# Nanobody variants against a bacterial DUF5615 domain-containing protein

The surface this nanobody covered on its target, a bacterial DUF5615 domain-containing protein, centered on an exposed strand near the C-terminus. A short loop led into that strand, and helices on either side offered hydrophobic patches.

Target sequence: MIFWVDAQLPPNLADWLRRTFKVEAYALRELGLHDADDLEIFKRAQQEGIVLISKDSDFVELLLRQQPPPQLLWVTCGNTTNQRLEELFDEVFTQALQLLVEGHVVVELADKS

Starting nanobody: EVQLVESGGGVVQPGGSLRLSCAASGFTISFYTMHWVRQAPGKGPEWVSSIIAGGGRTLYADSVKGRFTISRDNSKNTLYLQMNSLRPEDTALYYCARTLIYFVTWDGPRPLYDYSSQGTLVTVSS

In silico complex, binder last:
Amino acid sequence: MIFWVDAQLPPNLADWLRRTFKVEAYALRELGLHDADDLEIFKRAQQEGIVLISKDSDFVELLLRQQPPPQLLWVTCGNTTNQRLEELFDEVFTQALQLLVEGHVVVELADKS
Amino acid sequence: EVQLVESGGGVVQPGGSLRLSCAASGFTISFYTMHWVRQAPGKGPEWVSSIIAGGGRTLYADSVKGRFTISRDNSKNTLYLQMNSLRPEDTALYYCARTLIYFVTWDGPRPLYDYSSQGTLVTVSS
């Protein structure tokens, strides 16, 4: 299972996920997809074991129409600091990871507010 | 166009069996988590069973475990619920539902049902 972190998320999030949760993760810039639109990113991610991490609801819409793969970790917390985002992931990512491993297509991470 | 069409409801005596079907069109059933949900008269919806996307792991409510079996036939794009040893308290409107999105909050994970069938009535009475 390989995570692709969308450019709207903090650039260091992929490295933090690798160090903290020991998962394989890449920022889209590391994959040469920094300037790609959502459709190109989605088409490139249509591989078994790819999970997109994004705030963008466009990927939810693409999955409704074009079916998985990829899976999506959809982050719907508001604008926040990198530290607060890491705190959210630290609290809920292990549950989200288990759901993705079980085969759920979209897992939404929402802040408890 | 996504459609879910259920069938197989009816009236049955206690201890009897029924098999419900839910035919899907407009999407591939094995790519989504599929559910059976029931609603007894005067009560809220009660989750009955699920079959997880991909590998097809099955889950059951405690009230039906050992009596009900969820399955799917990918070649017919159809979801099934085999109901055995039926009891009067199983009387309800049964419908199938699809989940794309699971929410994860501090309260735990839960599915969002983005499509549901209209339902088929199961009546268990003497």

Every structure and effect described here came from a computed prediction rather than a measurement. Numbering is sequential along each chain, with no antibody scheme applied.

In the starting model, the binder's CDR3 loop ran alongside the target strand, with binder L100, Y102 and V104 making backbone hydrogen bonds to target V106, E108 and A110. Each trial was compared with the parent sequence, meaning the best design up to that point.

## Trial 1: A53F

With A53F, the binder was predicted to bind more weakly than the parent sequence. Binder A53, in CDR2, had only grazed target E102 and G103, and the mutant could not be placed reliably on the target. A phenyl ring may have been too large so close to the target's backbone. Alanine stayed.

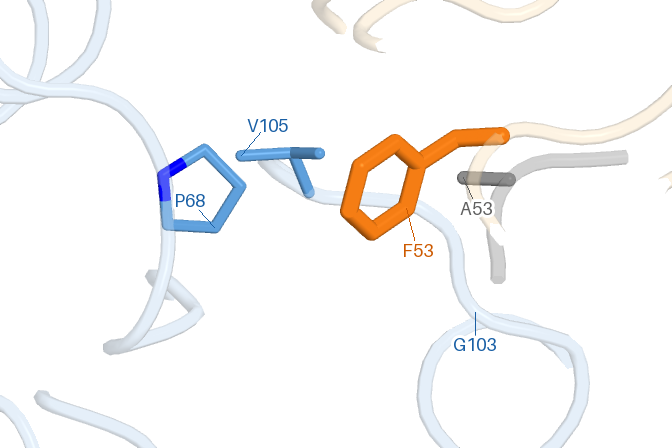
Binder A53F near target P68, G103 and V105, with the old side chain in gray, the new one in orange and target residues in blue. These views use one predicted model apiece and draw its polar contacts as dashes; only those that persist from model to model count as bonds in the text.

## Trial 2: I101F and W106P

Putting I101F and W106P into the binder weakened its predicted binding. Within CDR3, I101 had rested on target V106, while W106 had reached target L88, E91 and K112. The double mutant gave no dependable model of the complex, and this trial alone could not separate the two mutations. The pair was dropped.

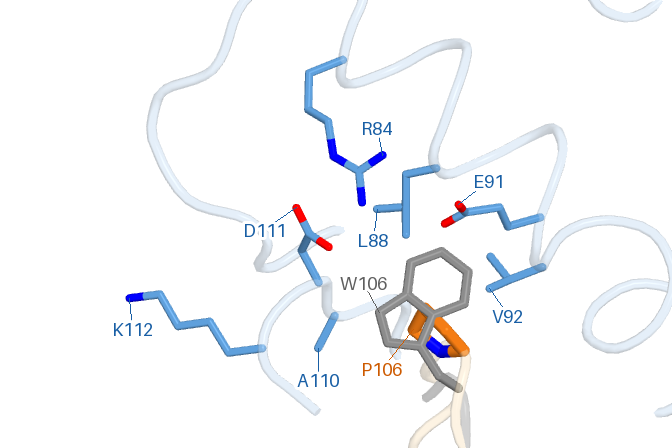
Binder W106P with target L88, E91, V92 and K112.

## Trial 3: G108Q

As a variant of the parent sequence, G108Q was a weaker binder by prediction. Binder G108 had just brushed target Q95, and where the glutamine variant sat was uncertain. Glycine allows backbone angles that other residues resist, so CDR3 may have needed it to turn. It was kept.

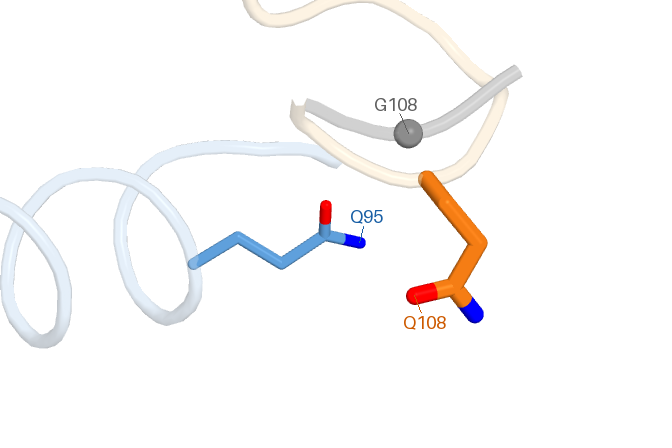
Binder G108Q beside target Q95.

## Trial 4: R98K

Here R98K sharply lowered predicted binding. Binder R98, at the base of CDR3, had made only slight contact with target L64, which did not explain so large a loss, and the mutant had no well-defined placement. Lysine keeps the charge but offers fewer hydrogen bonds, so arginine may have been bracing the loop. The mutation was discarded.

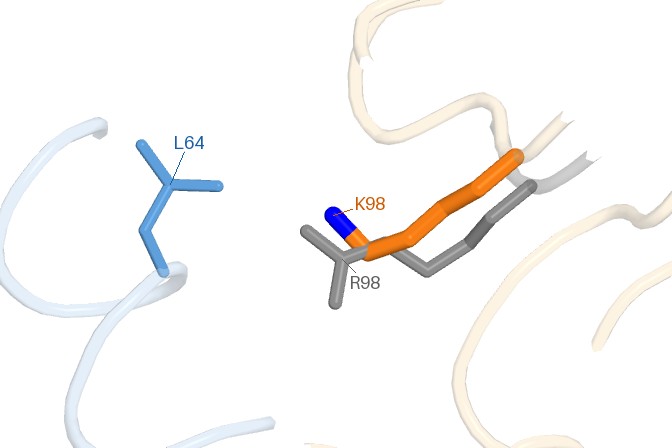
Binder R98K beside target L64.

## Trial 5: D114S

When D114S was evaluated, the binder was computed to bind more weakly than the parent sequence. Binder D114 had no consistent contact with the target, and the mutant's position was unresolved, so contacts offered no explanation. An indirect role in supporting the far end of CDR3 was plausible. Aspartate stayed.

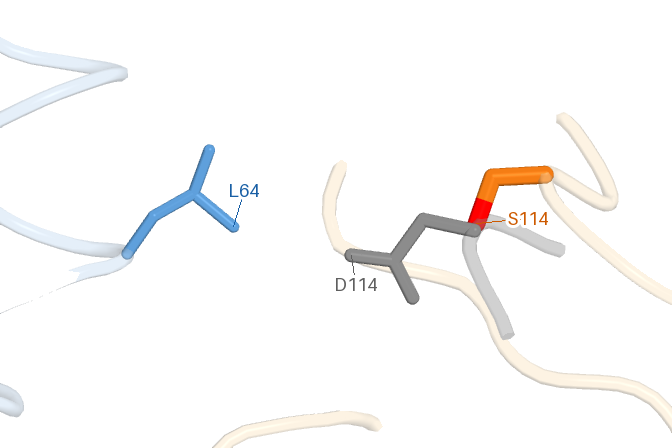
Binder D114S with target L64.

## Trial 6: T28I and D107P

Together, T28I and D107P weakened modelled binding to the target. Both sat at the rim, with binder T28 skimming target Q67 and binder D107 skimming target K112. No trustworthy complex emerged. Proline removed a negative charge near that lysine and isoleucine removed a hydroxyl from CDR1, but neither could be singled out. Neither was kept.

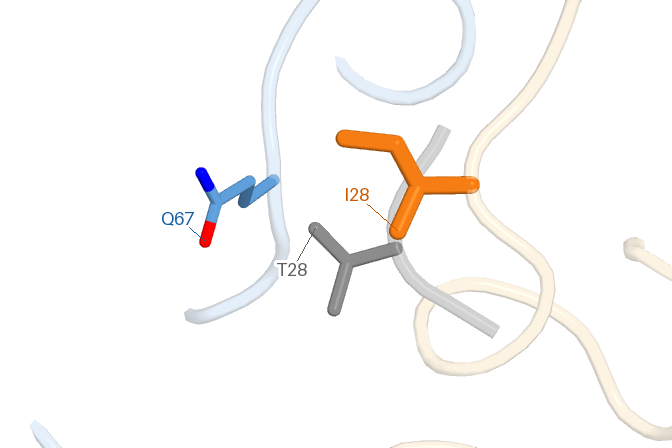
Binder T28I beside target Q67.

## Trial 7: L100D and W106P

The variant carrying L100D and W106P was predicted to be a weaker binder than the parent sequence. Binder L100 had nestled against target L64, V105 and V106, and binder W106 against target L88, E91 and K112. The new contacts could not be established. Burying aspartate among hydrophobic side chains is generally costly, though this pair did not isolate that effect. The parent sequence stood.

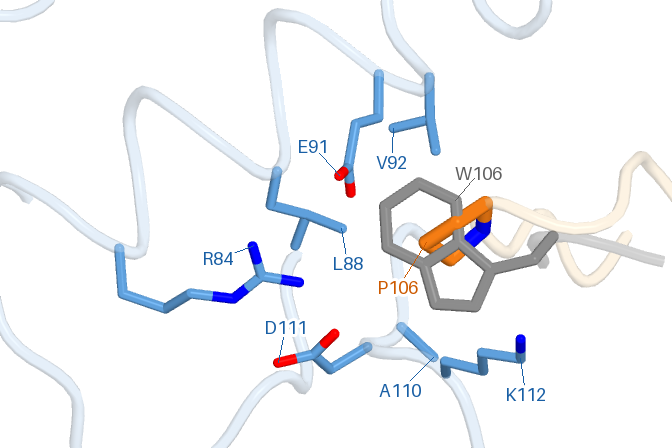
Binder W106P among target R84, L88, E91, V92 and K112.

## Trial 8: A53N and I101Y

Here A53N with I101Y greatly lowered computed binding. Binder A53 had lightly touched target E102 and G103, and binder I101 had packed against target V106. Both replacements were larger and more polar, so crowding or an unsatisfied polar group could have hurt at either site, but there was no reliable model to check. Both were dropped.

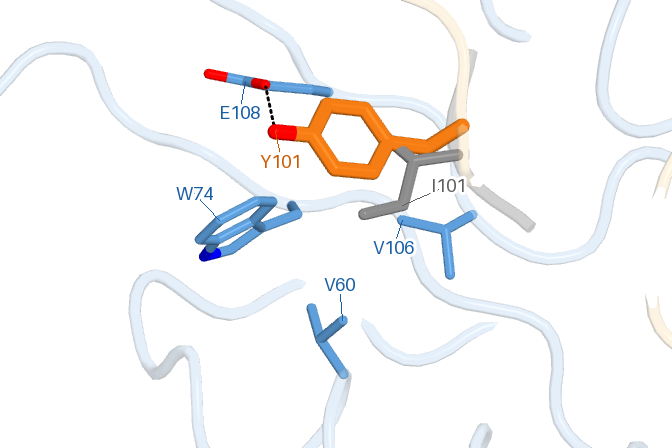
Binder I101Y with target V60, W74, V106 and E108.

## Trial 9: W106P

Evaluated alone, W106P gave a binder predicted to bind more strongly than the parent sequence. Tryptophan had lain against target L88, E91 and K112, whereas proline settled on target L88 and V92. Binder T105 picked up target K112, and binder P109 let go of target L99. A smaller ring may have fitted this helix face more comfortably.

W106P was carried forward. Its result also pointed to I101F and L100D as the likely liabilities in trials 2 and 7.

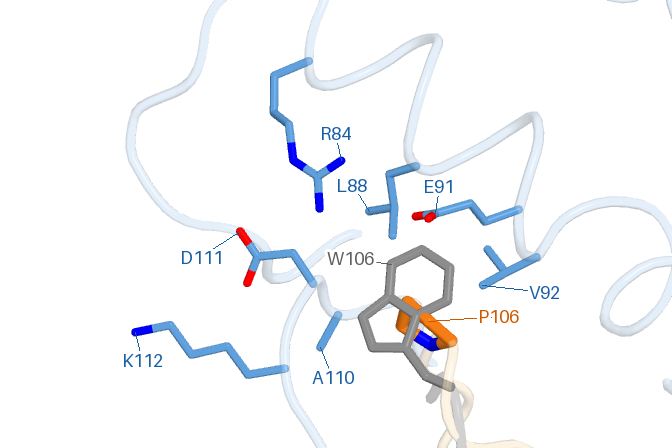
Binder W106P alongside target L88, E91, V92 and K112.

## Trial 10: I52S

Introducing I52S into the binder weakened its expected binding. In CDR2, isoleucine had covered target E102, G103 and H104, while serine hardly reached E102. The likely cost was lost packing with nothing to replace it, and the parent sequence was unchanged.

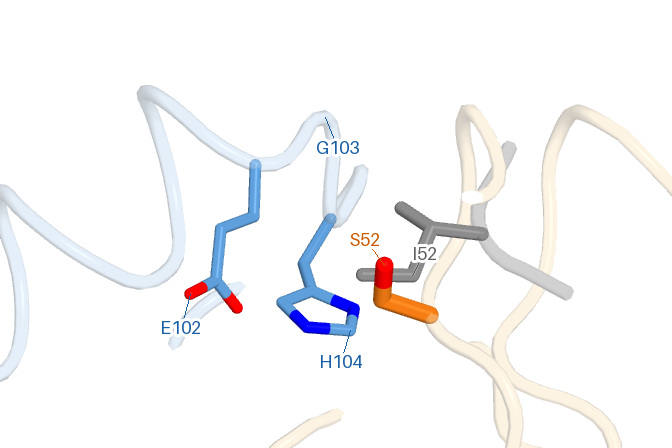
Binder I52S with target E102, G103 and H104.

## Trial 11: G108L

Relative to the parent sequence, G108L was a far weaker binder in the prediction. Glycine's faint contact with target Q95 disappeared, leucine found no stable partner, and target K112 shifted from binder T105 to P106. Those small changes hardly accounted for the loss. Since glutamine had also hurt, a need for glycine in the loop's shape seemed likelier, and G108 stayed.

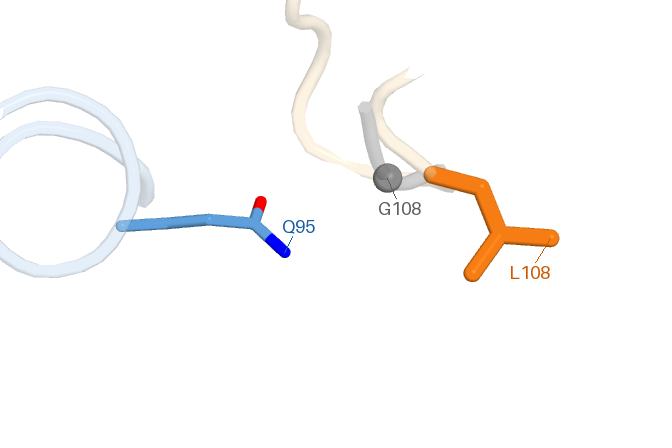
Binder G108L with target Q95.

## Trial 12: F103R

Here F103R raised predicted binding. Binder F103 had lain across target E108 and A110, and arginine kept both contacts while adding a salt bridge to E108. Its long aliphatic stem and positive tip probably suited this acidic spot better than a neutral ring.

Binder V104 lost its packing against target V107 and L109, and target K112 passed from binder T105 to P106. F103R joined the parent sequence.

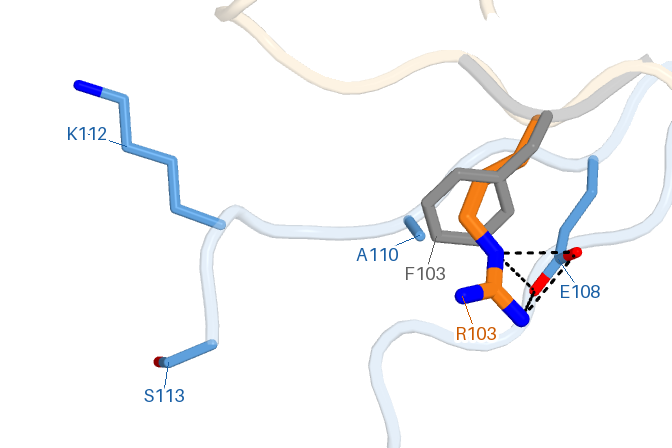
Binder F103R with target E108, A110, K112 and S113.

## Trial 13: I52S and G54L

With I52S and G54L, the binder was modelled as binding more strongly than the parent sequence. Binder G54 had made no lasting contact, but leucine reached target P68, Q71 and G103 and formed a backbone hydrogen bond with G103. Binder S52 gave up isoleucine's packing on target E102 and H104, kept G103 and hydrogen-bonded to the E102 backbone. The salt bridge from binder R57 to target E102 was lost.

Because I52S alone had hurt in trial 10, the gain probably depended on G54L, either directly or by seating CDR2 where serine became useful. Both were carried forward.

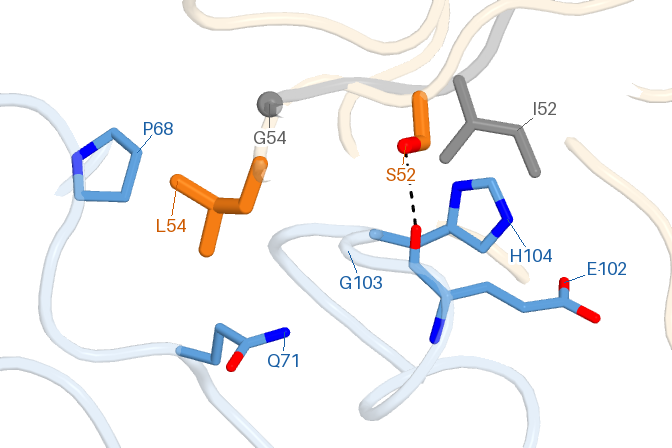
Binder I52S and G54L with target P68, Q71, E102, G103 and H104.

## Trial 14: F31I and L54I

Adding F31I and L54I strengthened the binder's computed binding. In CDR1, F31 had rested on target Q67 and P68, whereas isoleucine met target L63, L64, P68 and V105. Binder I54 kept leucine's contacts and added target V105, while binder S30 gained a hydrogen bond to target Q67.

The two branched side chains appeared to fit the same hydrophobic patch together, although their separate contributions were unknown. Both entered the parent sequence.

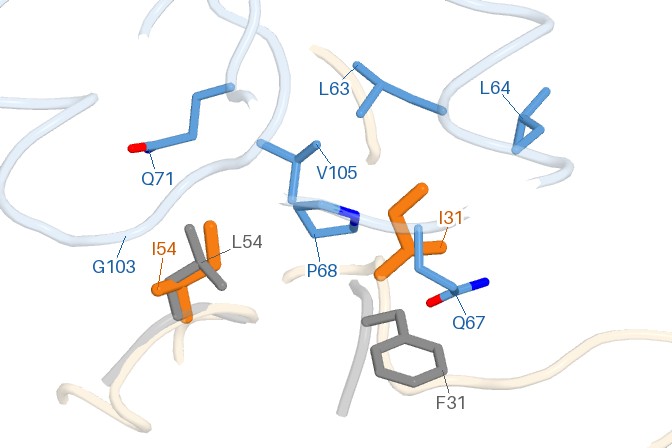
Binder F31I and L54I with target L63, L64, Q67, P68 and V105.

## Trial 15: T33Y and I54V

As a variant of the parent sequence, T33Y with I54V was predicted to be a much weaker binder. Binder T33 had hydrogen-bonded to target H104. Tyrosine bonded to the target E102 backbone instead, while packing on G103 and H104. The shorter binder V54 no longer reached target Q71 or V105.

Elsewhere, binder S52 lost its bond to target E102, and binder L100 lost both its packing on target V105 and its backbone bond to V106. Binder V104 gained target Q95. The pair may have pried open one end of the strand pairing, and it was not kept.

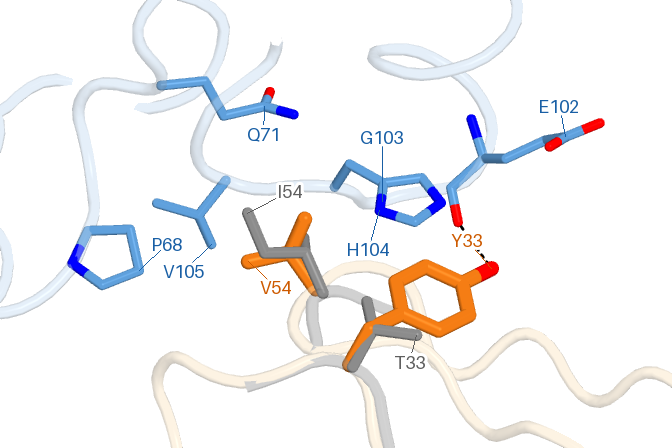
Binder T33Y and I54V with target P68, Q71, E102, H104 and V105.

## Trial 16: P106H

Here P106H kept predicted binding about steady. Binder P106 by then packed against target L88, E91, V92, D111 and K112, while histidine only skimmed E91, V92 and D111. New contacts from binder R103 to target S113 and binder T105 to target K112 may have compensated. The tie suggested that the gain in trial 9 owed more to shedding tryptophan's bulk than to anything unique to proline. Proline stayed.

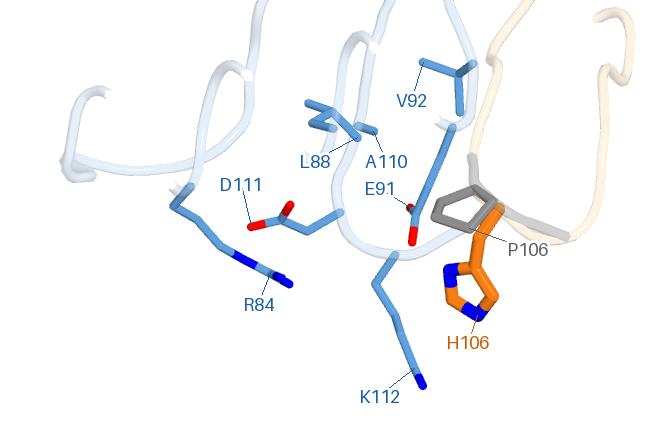
Binder P106H with target L88, E91, V92, D111 and K112.

## Trial 17: S52T and T105Q

Evaluated together, S52T and T105Q gave a binder expected to bind more weakly than the parent sequence. Binder T52 kept serine's contacts and added packing on target E102 and H104. Binder Q105 kept threonine's contact with target A110 and added a hydrogen bond to the D111 backbone. Binder V104 and P109 also gained target Q95.

However, binder I31 traded target L63 and V105 for Q67. That lost hydrophobic packing may have outweighed the additions, though neither mutation was tested alone. Both were dropped.

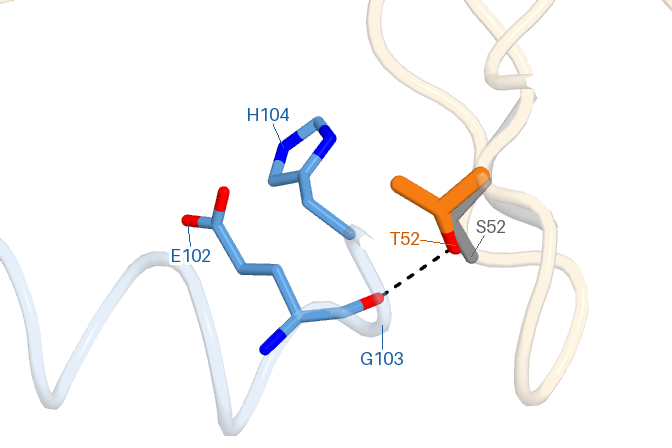
Binder S52T with target E102, G103 and H104.

## The resulting design and what the target wants

The best design in the series differed from the start by F31I, I52S, G54I, F103R and W106P. It was predicted to bind far better than the start, with a confidently modelled interface.

Final nanobody: EVQLVESGGGVVQPGGSLRLSCAASGFTISIYTMHWVRQAPGKGPEWVSSISAIGGRTLYADSVKGRFTISRDNSKNTLYLQMNSLRPEDTALYYCARTLIYRVTPDGPRPLYDYSSQGTLVTVSS

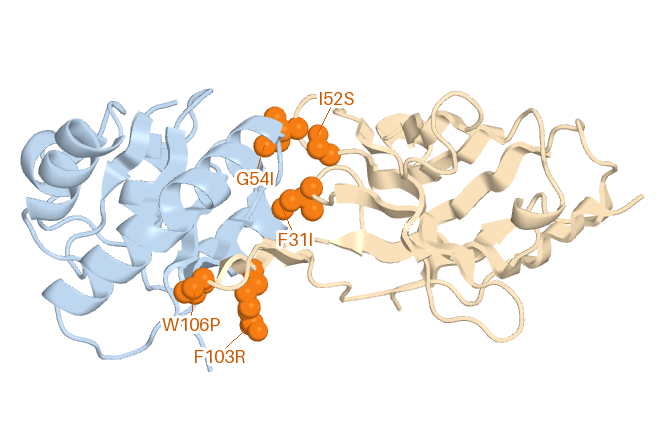
The whole final complex, with the target in pale blue, the binder in pale orange and side chains that differ from the start as orange spheres.

The predictions favored a binder whose CDR3 backbone, at positions 100, 102 and 104, paired with target V106, E108 and A110. Along that strand they preferred aliphatic side chains at binder 100 and 101, a positive arginine at 103 facing target E108, and something smaller than tryptophan at 106, where proline and histidine fared alike.

They also favored branched hydrophobic residues at binder 31 and 54, covering target L63, L64, P68 and V105. The neighboring target stretch from E102 to H104 was best met by small residues: binder T33, A53 and S52, the last only with a hydrophobic side chain at 54.

The predictions argued against a negative charge at binder 100, aromatic rings at 53 or 101, and tyrosine at 33 combined with valine at 54. They also favored leaving binder R98, G108 and D114 alone, since these residues scarcely met the target but may have held CDR3 in shape.